The target is a Pcc1-like subunit of the KEOPS complex from Candidatus Thermoplasmatota. The site is a largely helical surface with adjoining loops, and the binder is a nanobody.

Target sequence: MTVTATLRLEYASPDEAERIARTLAPDNQGYIQVTVSGNVILATATASTAGSLRHTLDDFLACLSLAERTGEVLK

Starting nanobody: QVKLQESGGGLVQPGGSLRLSCASSVPISSIDAMGWYRQAPGKQRELVAGISSYGRIFYADSVKGRFTISRDDAKNTVFLQMNSLTTEDTAVYYCNAVRREGSTYEPYWGQGTQVTVSS

Computed backbone of the complex, before any changes:
């Protein structure tokens, strides 16, 4: 049994989307496929169960949230 | 609340090494991802390295092969080993943690530690 989910992530610019995707790409260990088109990242996760799919997505989203924080200034 | 404390910064000559530590007030196993950022004067803060609770590791292109991120769950600490330092690595280095709270990942920041690479 194979379950899949696709995330469509829209960014303000193609440069931002490409930077984020490049930062994460080396560690996409076959559990998730990432492609970039313009300002959009498509990430497809595949797993054998819904529980495993959730873990894969949660891990990806946590890493994504780190990669997105470029440019923040501490106040 | 997650409180983070960085340490290990200092002055080092080009080609030298430093090891940064980020101690957490909560078990790092309860944190979804942790990372190191840096900010040089007049520049935006940039991600340097990240590590997730599932062991996913990633680096900025500018530090690949020179920096290594790791974690020690027993010590509630994330480390950044910085080798082959150049003056371009001079910055304040910040530890960041993100933890899922509802539908969002909430960031927690340390106060920063200065790294200066200079002859």
């Amino acid at each position: 049994m194979t379950v899949t989910a696709t995330l469509r992530l829209e960014y303000a610019s193609p440069d931002e989307a490409e930077r984020i995707a490049r930062t994460l790409a080396p560690d996409n260990q076959g559990y998730i496929q990432v492609t970039v088109s313009g300002n959009v990242i498509l990430a497809t996760a595949t797993a054998s169960t819904a529980g495993s799919l959730r873990h894969t997505l949660d891990d990806f989203l946590a890493c994504l949230s780190l990669a997105e924080r470029t440019g923040e200034v501490l106040k | 609340q997650v409180k983070l404390q960085e340490s290990g910064g200092g002055l080092v000559q080009p080609g030298g090494s430093l090891r940064l530590s980020c101690a957490s007030s909560v078990p790092i196993s309860s944190i979804d991802a942790m990372g190191w950022y840096r900010q040089a004067p007049g520049k935006q803060r940039e991600l340097v390295a990240g590590i997730s609770s599932y062991g996913r590791i990633f680096y900025a292109d500018s530090v690949k092969g020179r920096f290594t991120i790791s974690r020690d769950d027993a010590k509630n600490t994330v480390f950044l080993q910085m080798n082959s330092l150049t003056t371009e690595d001079t910055a304040v280095y910040y530890c960041n943690a993100v933890r899922r709270e509802g539908s969002t990942y909430e960031p927690y920041w340390g106060q920063g530690t200065q790294v200066t690479v200079s002859s």

All structures and binding effects here are computational predictions, with no experimental measurement behind them. Residues are numbered sequentially along each chain, not by an antibody scheme. Each step edits the template, meaning the best nanobody so far, and is compared with it.

What does Asn96Glu + Tyr105Arg do in CDR3, where Asn96 grazes target Leu66 and Arg69, and Tyr105 lies against target Leu61, Ala62 and Ser65? Predicted binding is about the same, so the template stays. Glu96 rests on target Leu66, while Arg105 gains a salt bridge to target Asp58 but loses target Ser65 and Arg69. Gains and losses may cancel.

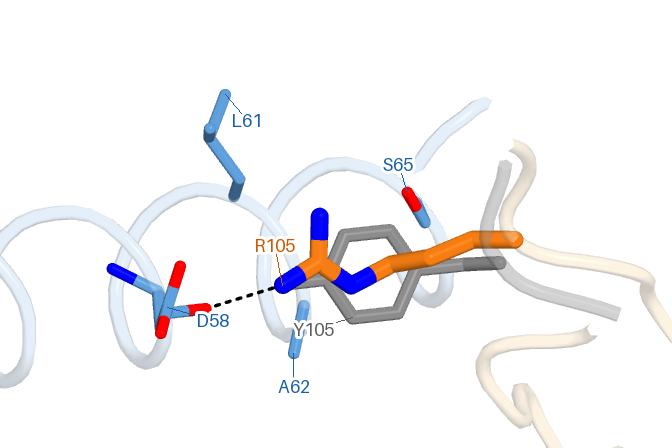
Tyr105Arg beside target Asp58, Leu61, Ala62 and Ser65, with the old side chain gray, the new one orange and target residues blue. Only one of the repeated predictions is pictured each time, with dashes for its possible hydrogen bonds; a bond that most other predictions lack is treated as absent in the text.

How does Tyr54Leu + Val98Ala fare, given that Tyr54 in CDR2 hydrogen-bonds to target His55 and Val98 in CDR3 touches target Leu66? The pair is predicted to strengthen binding and enters the template. Leu54 contacts target Asp59 and adds a backbone hydrogen bond to it. Ala98 makes little contact, but binder Asn96 now bonds to target Arg69. Smaller side chains may let these bonds form, though neither edit is tested alone.

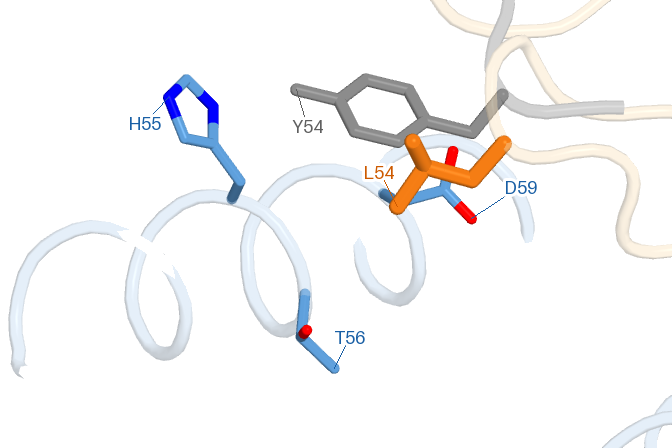
Tyr54Leu near target His55, Thr56 and Asp59.

What follows from Phe58Tyr, at a CDR2 ring nestled against target Thr23, Leu24, Cys63 and Leu66? The modelled interaction gets much weaker. Tyr58 touches target Thr23 and Pro26 and leaves the other partners, probably because this mostly nonpolar patch accommodates a hydroxyl poorly.

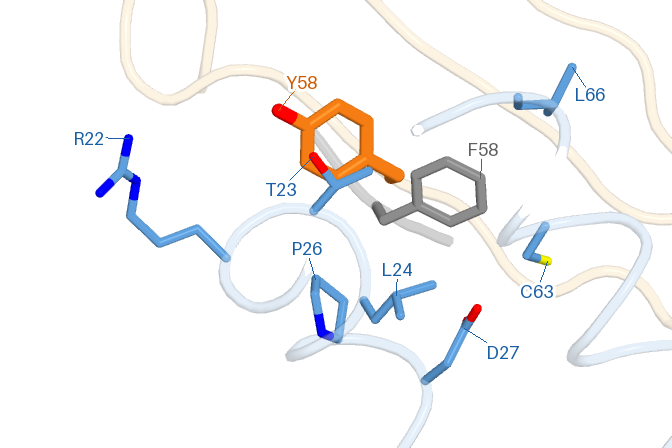
Phe58Tyr among target Thr23, Leu24, Pro26, Cys63 and Leu66.

What about Ala33Ser + Ala97Tyr, when Ala33 in CDR1 sits on target Ala62 and Leu66, and Ala97 in CDR3 skims target Arg69? This step is expected to hurt. Ser33 hydrogen-bonds to the backbone of target Ala62, and the Tyr97 backbone to target Arg69. However, binder Tyr105 loses target Asp58, Leu61 and Ala62, which may outweigh the new bonds.

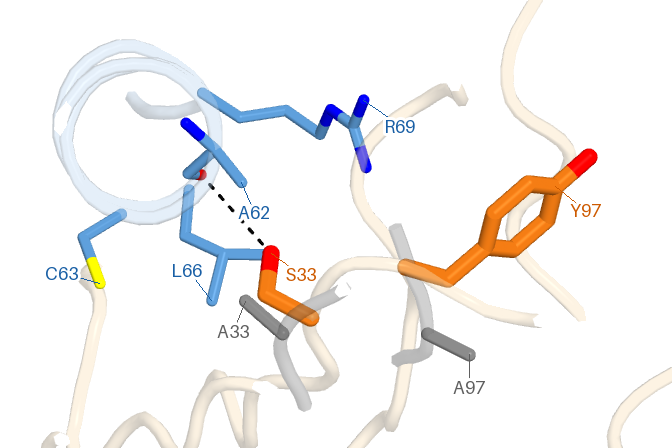
Ala33Ser + Ala97Tyr with target Ala62, Cys63, Leu66 and Arg69.

What happens with Arg100Pro, replacing a CDR3 residue that forms a salt bridge with target Asp58 but lies near the like charge of target Arg54? It is predicted to weaken binding. Pro100 has no lasting contact, and binder Leu54 and Tyr105 lose hydrogen bonds. Proline restricts the backbone, so it may disturb the loop.

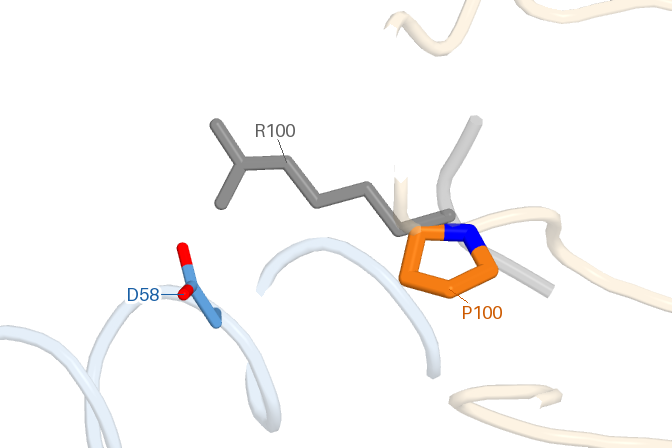
Arg100Pro beside target Asp58.

And Phe58Met + Arg100Leu, which replaces both the ring on the nonpolar patch and that partner of target Asp58? Predicted binding hardly moves, and the template stays. Met58 keeps the ring's partners, while Leu100 finds no steady one. The salt bridge thus looks dispensable, suggesting that proline itself causes the previous loss.

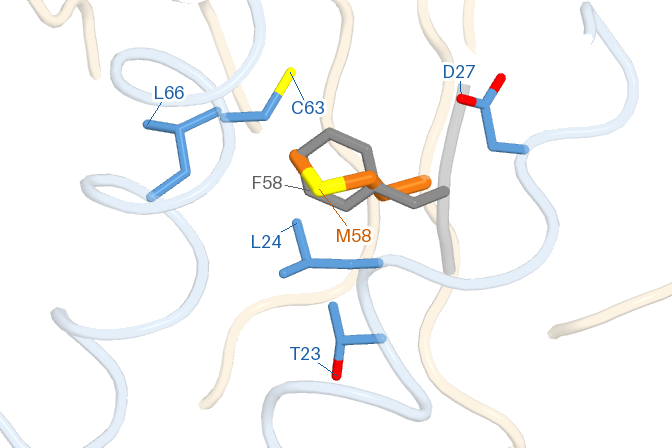
Phe58Met against target Thr23, Leu24, Cys63 and Leu66.

Where does Leu54Phe + Arg56His lead, with Leu54 on target Asp59 and Arg56, also in CDR2, against target Asp27 and Cys63? The modelled interaction is about as strong, and neither edit is kept. Phe54 touches target His55 and Asp59 without the backbone bond. His56 meets target Gln29 and Tyr31 and bonds to Asp59, apparently an even trade.

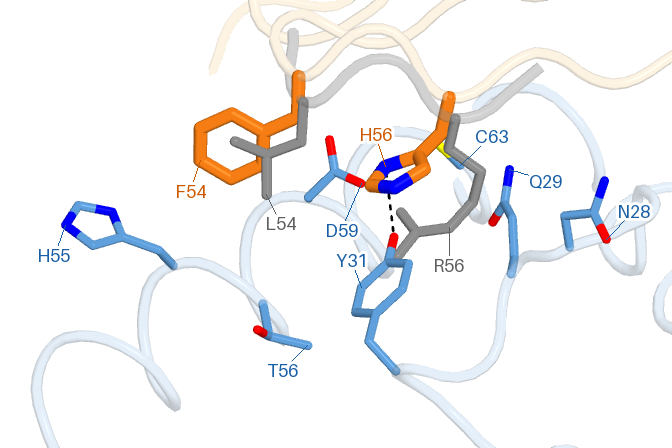
Leu54Phe + Arg56His near target Gln29, Tyr31, His55, Asp59 and Cys63.

What is the effect of Ser53Lys, at a CDR2 serine that hydrogen-bonds to target Asp59? It is expected to help and joins the template. Lys53 only brushes that aspartate, while the backbone of binder Leu47 gains a hydrogen bond to target Thr70. The local contacts do not explain the improvement.

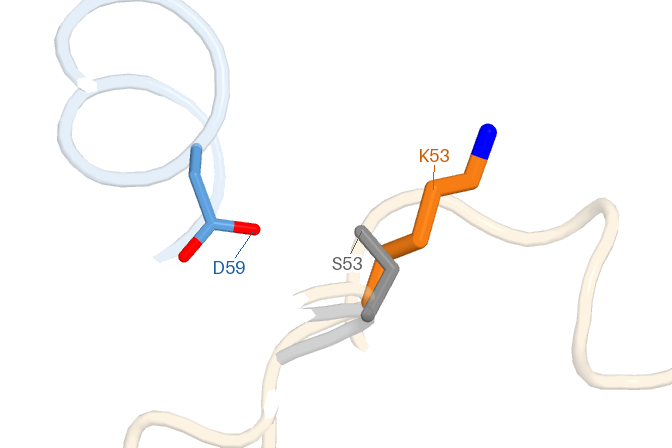
Ser53Lys beside target Asp59.

What comes of Leu54Trp + Phe58Ile, where Leu54 meets target Asp59 and Phe58 covers the nonpolar patch? Predicted binding is essentially unchanged, so the template stands. Trp54 adds contact with target His55, and Ile58 keeps target Thr23, Leu24 and Cys63 but not Leu66. Extra packing may be offset by hydrogen bonds lost at binder Arg45, Leu47 and Tyr105.

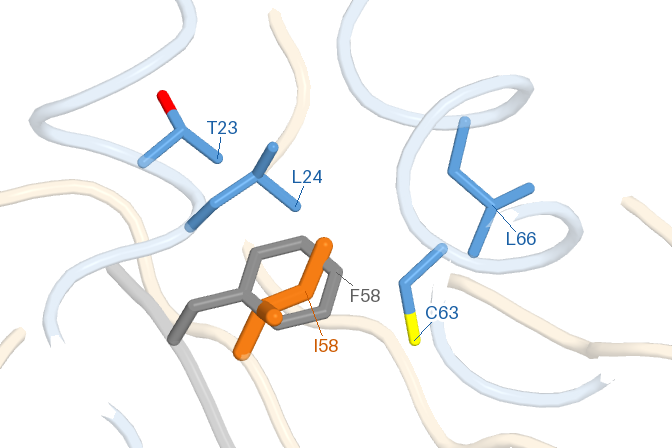
Phe58Ile with target Thr23, Leu24, Cys63 and Leu66.

How does the interface respond to Ser52His, at another CDR2 serine bonded to target Asp59? The edit is predicted to weaken binding greatly. No reliable placement of the nanobody emerges, so new contacts cannot be read. The ring may simply be too large here.

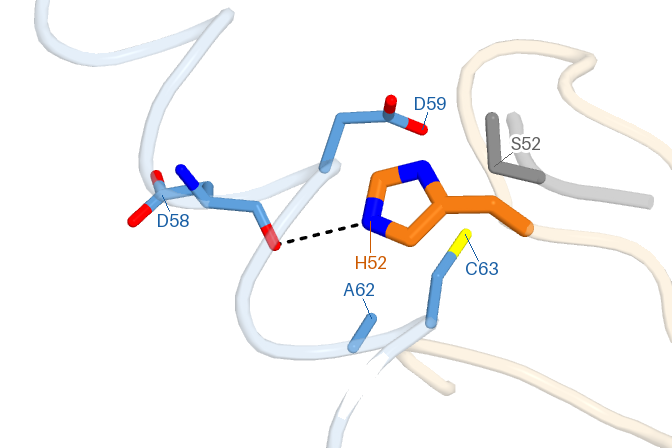
Ser52His near target Asp58, Asp59, Ala62 and Cys63.

What does Leu54Arg + Phe58Ile bring, again replacing the leucine on target Asp59 and the ring on the nonpolar patch? The modelled interaction gets stronger, and both edits enter the template. Binder Arg54 forms a salt bridge with target Asp59, lies against His55 and bonds through its backbone to Gln29 and Asp59. Ile58 has the same partners as in the tryptophan variant, which differs only at position 54. The advantage over that variant therefore belongs to arginine, plausibly through its complementary charge.

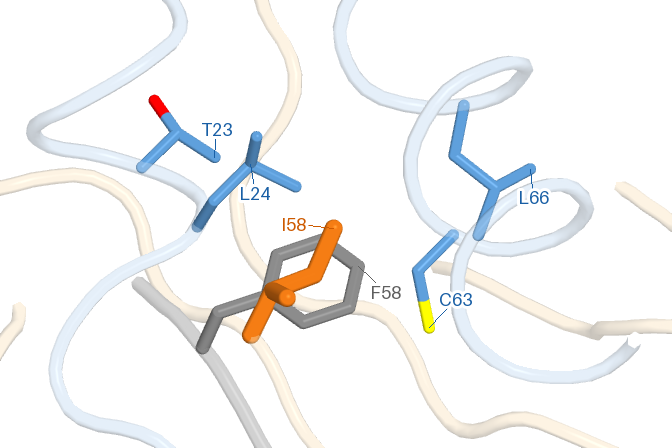
Phe58Ile facing target Thr23, Leu24, Cys63 and Leu66.

What about Arg54Asp + Ala98Leu, when binder Arg54 pairs with target Asp59 and Ala98 scarcely reaches target Ser65 and Leu66? This step is expected to hurt badly. Leu98 gains packing against target Ser65, Leu66 and Arg69, and Asp54 bonds to target His55, but its negative charge sits beside target Asp59. Repulsion is a likely contributor, although the edits are not separated.

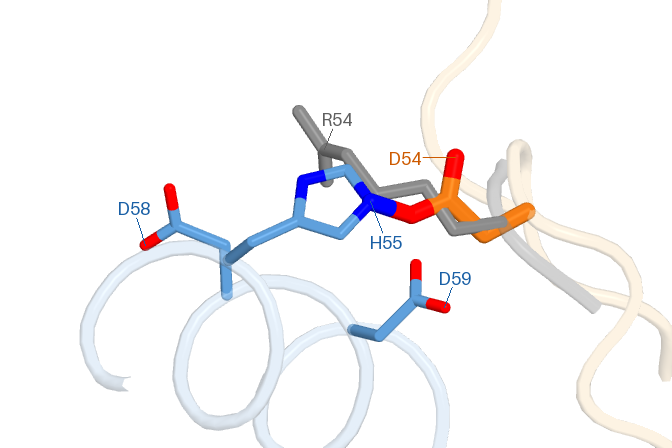
Arg54Asp beside target His55, Asp58 and Asp59.

What does Ser52Phe do, now that the serine both bonds to and rests against target Asp59? The modelled interaction gets far weaker. No trustworthy bound arrangement is found, which, as with histidine, suggests too little room for a ring.

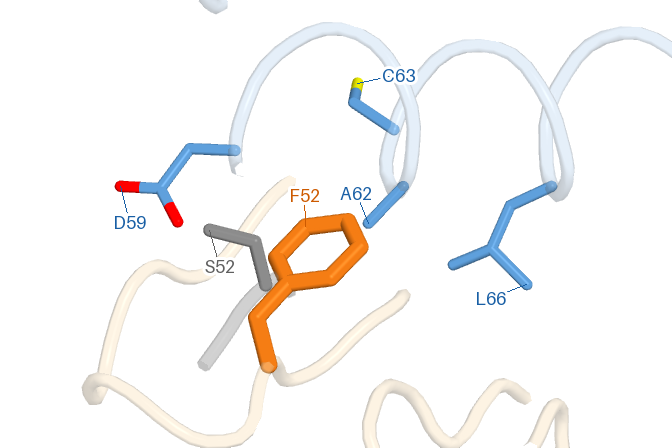
Ser52Phe among target Asp59, Ala62, Cys63 and Leu66.

How does Gly50Thr + Arg54Tyr turn out, with Gly50 in CDR2 just reaching target Leu66 and binder Arg54 paired with target Asp59? It is predicted to weaken binding sharply. Tyr54 touches target His55, Asp58 and Asp59 without a salt bridge. Thr50 presses on target Leu66, while binder Leu47 loses target Leu66 and Ala67. Lost charge, crowding or both could be responsible.

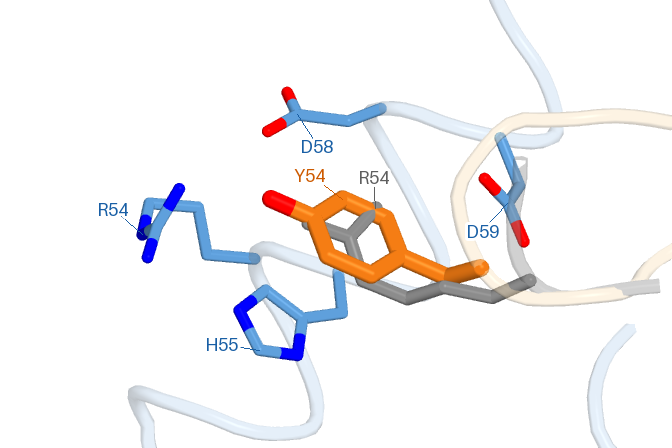
Binder edit Arg54Tyr near target Arg54, His55, Asp58 and Asp59.

What follows from Arg56Tyr + Tyr105Lys, where Arg56 has a salt bridge to target Asp27 and a bond to the target Leu24 backbone, and Tyr105 covers target Leu61, Ala62 and Ser65? The pair is expected to hurt. Tyr56 retains much of the packing but neither polar link, and Lys105 makes no stable contact. Either loss could account for the decline.

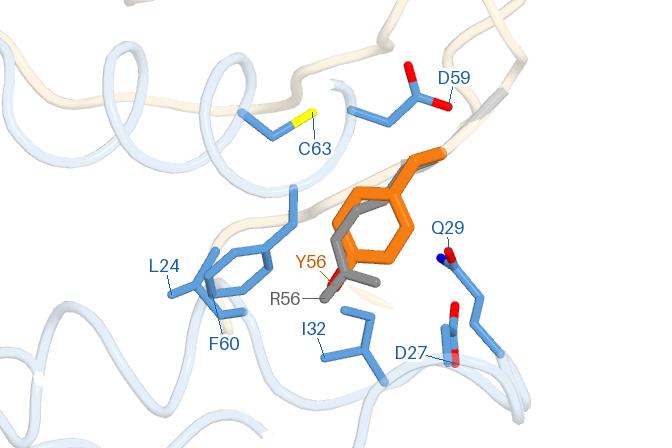
Arg56Tyr with target Leu24, Asp27, Gln29, Asp59, Phe60 and Cys63.

What happens with Arg54Met + Tyr105Phe, removing the charge facing target Asp59 and the hydroxyl of the ring on target Leu61, Ala62 and Ser65? The modelled interaction gets weaker. Phe105 preserves the tyrosine's contacts, whereas Met54 loses the salt bridge and the backbone bond to target Gln29. That points toward position 54 without isolating it.

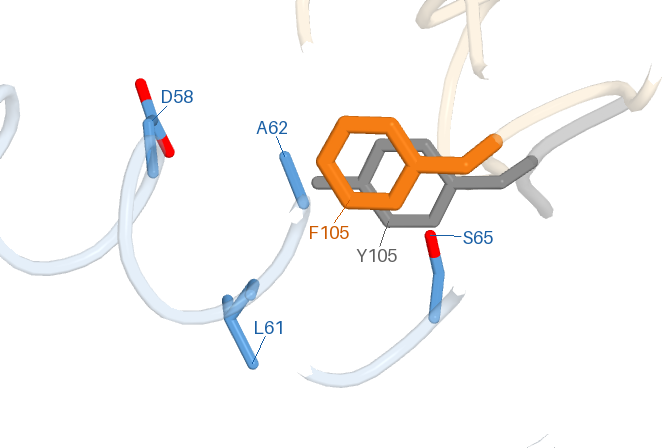
Tyr105Phe beside target Asp58, Leu61, Ala62 and Ser65.

And Ser52Arg, which puts a positive charge where serine bonds to target Asp59? It is predicted to weaken binding greatly. Arg52 forms a salt bridge with target Asp27 and bonds to the target Asp59 backbone, but binder Arg54 loses its own bridge to Asp59. As with both rings, bulk at position 52 seems to disrupt the surrounding fit.

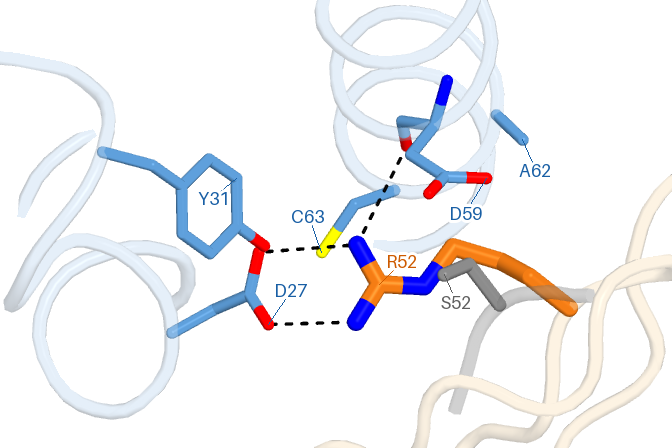
Ser52Arg among target Asp27, Tyr31, Asp59, Ala62 and Cys63.

The best design carries Ser53Lys + Tyr54Arg + Phe58Ile + Val98Ala relative to the start, and is predicted to bind far more strongly.

Its sequence: QVKLQESGGGLVQPGGSLRLSCASSVPISSIDAMGWYRQAPGKQRELVAGISKRGRIIYADSVKGRFTISRDDAKNTVFLQMNSLTTEDTAVYYCNAARREGSTYEPYWGQGTQVTVSS

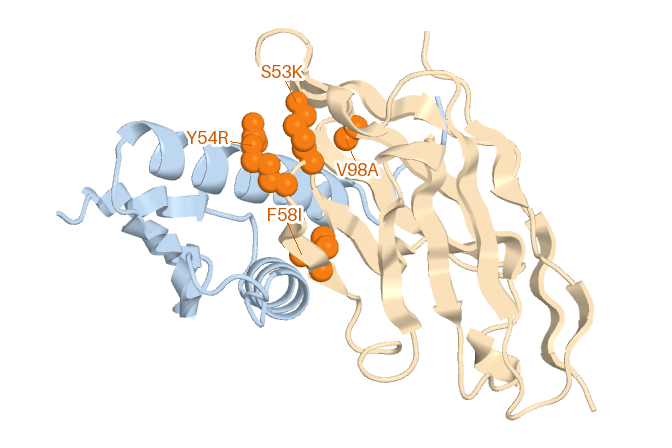
The whole final complex, with the target pale blue, the binder pale orange and side chains that differ from the start as orange spheres.

The predictions favor a positively charged CDR2 facing the target's acidic residues, with binder Arg54 paired to target Asp59, binder Arg56 paired to target Asp27, and a small serine at 52. Lysine at 53 is also favored, though it makes little contact. Binder position 58 suits a nonpolar side chain against target Thr23, Leu24 and Cys63, and phenylalanine, methionine and isoleucine all appear workable.

In CDR3, the favored design keeps a small Ala98 and an aromatic ring at 105 over target Leu61, Ala62 and Ser65, although arginine there is tolerated in one pair of edits. Its framework residues Tyr37, Arg45, Leu47 and Trp109 hold the target stretch from Leu66 to Leu74.

The predictions argue against bulk at binder position 52, tyrosine at 58 and proline at 100. Less directly, because the evidence comes from paired edits, they also argue against giving up the positive charge at 54.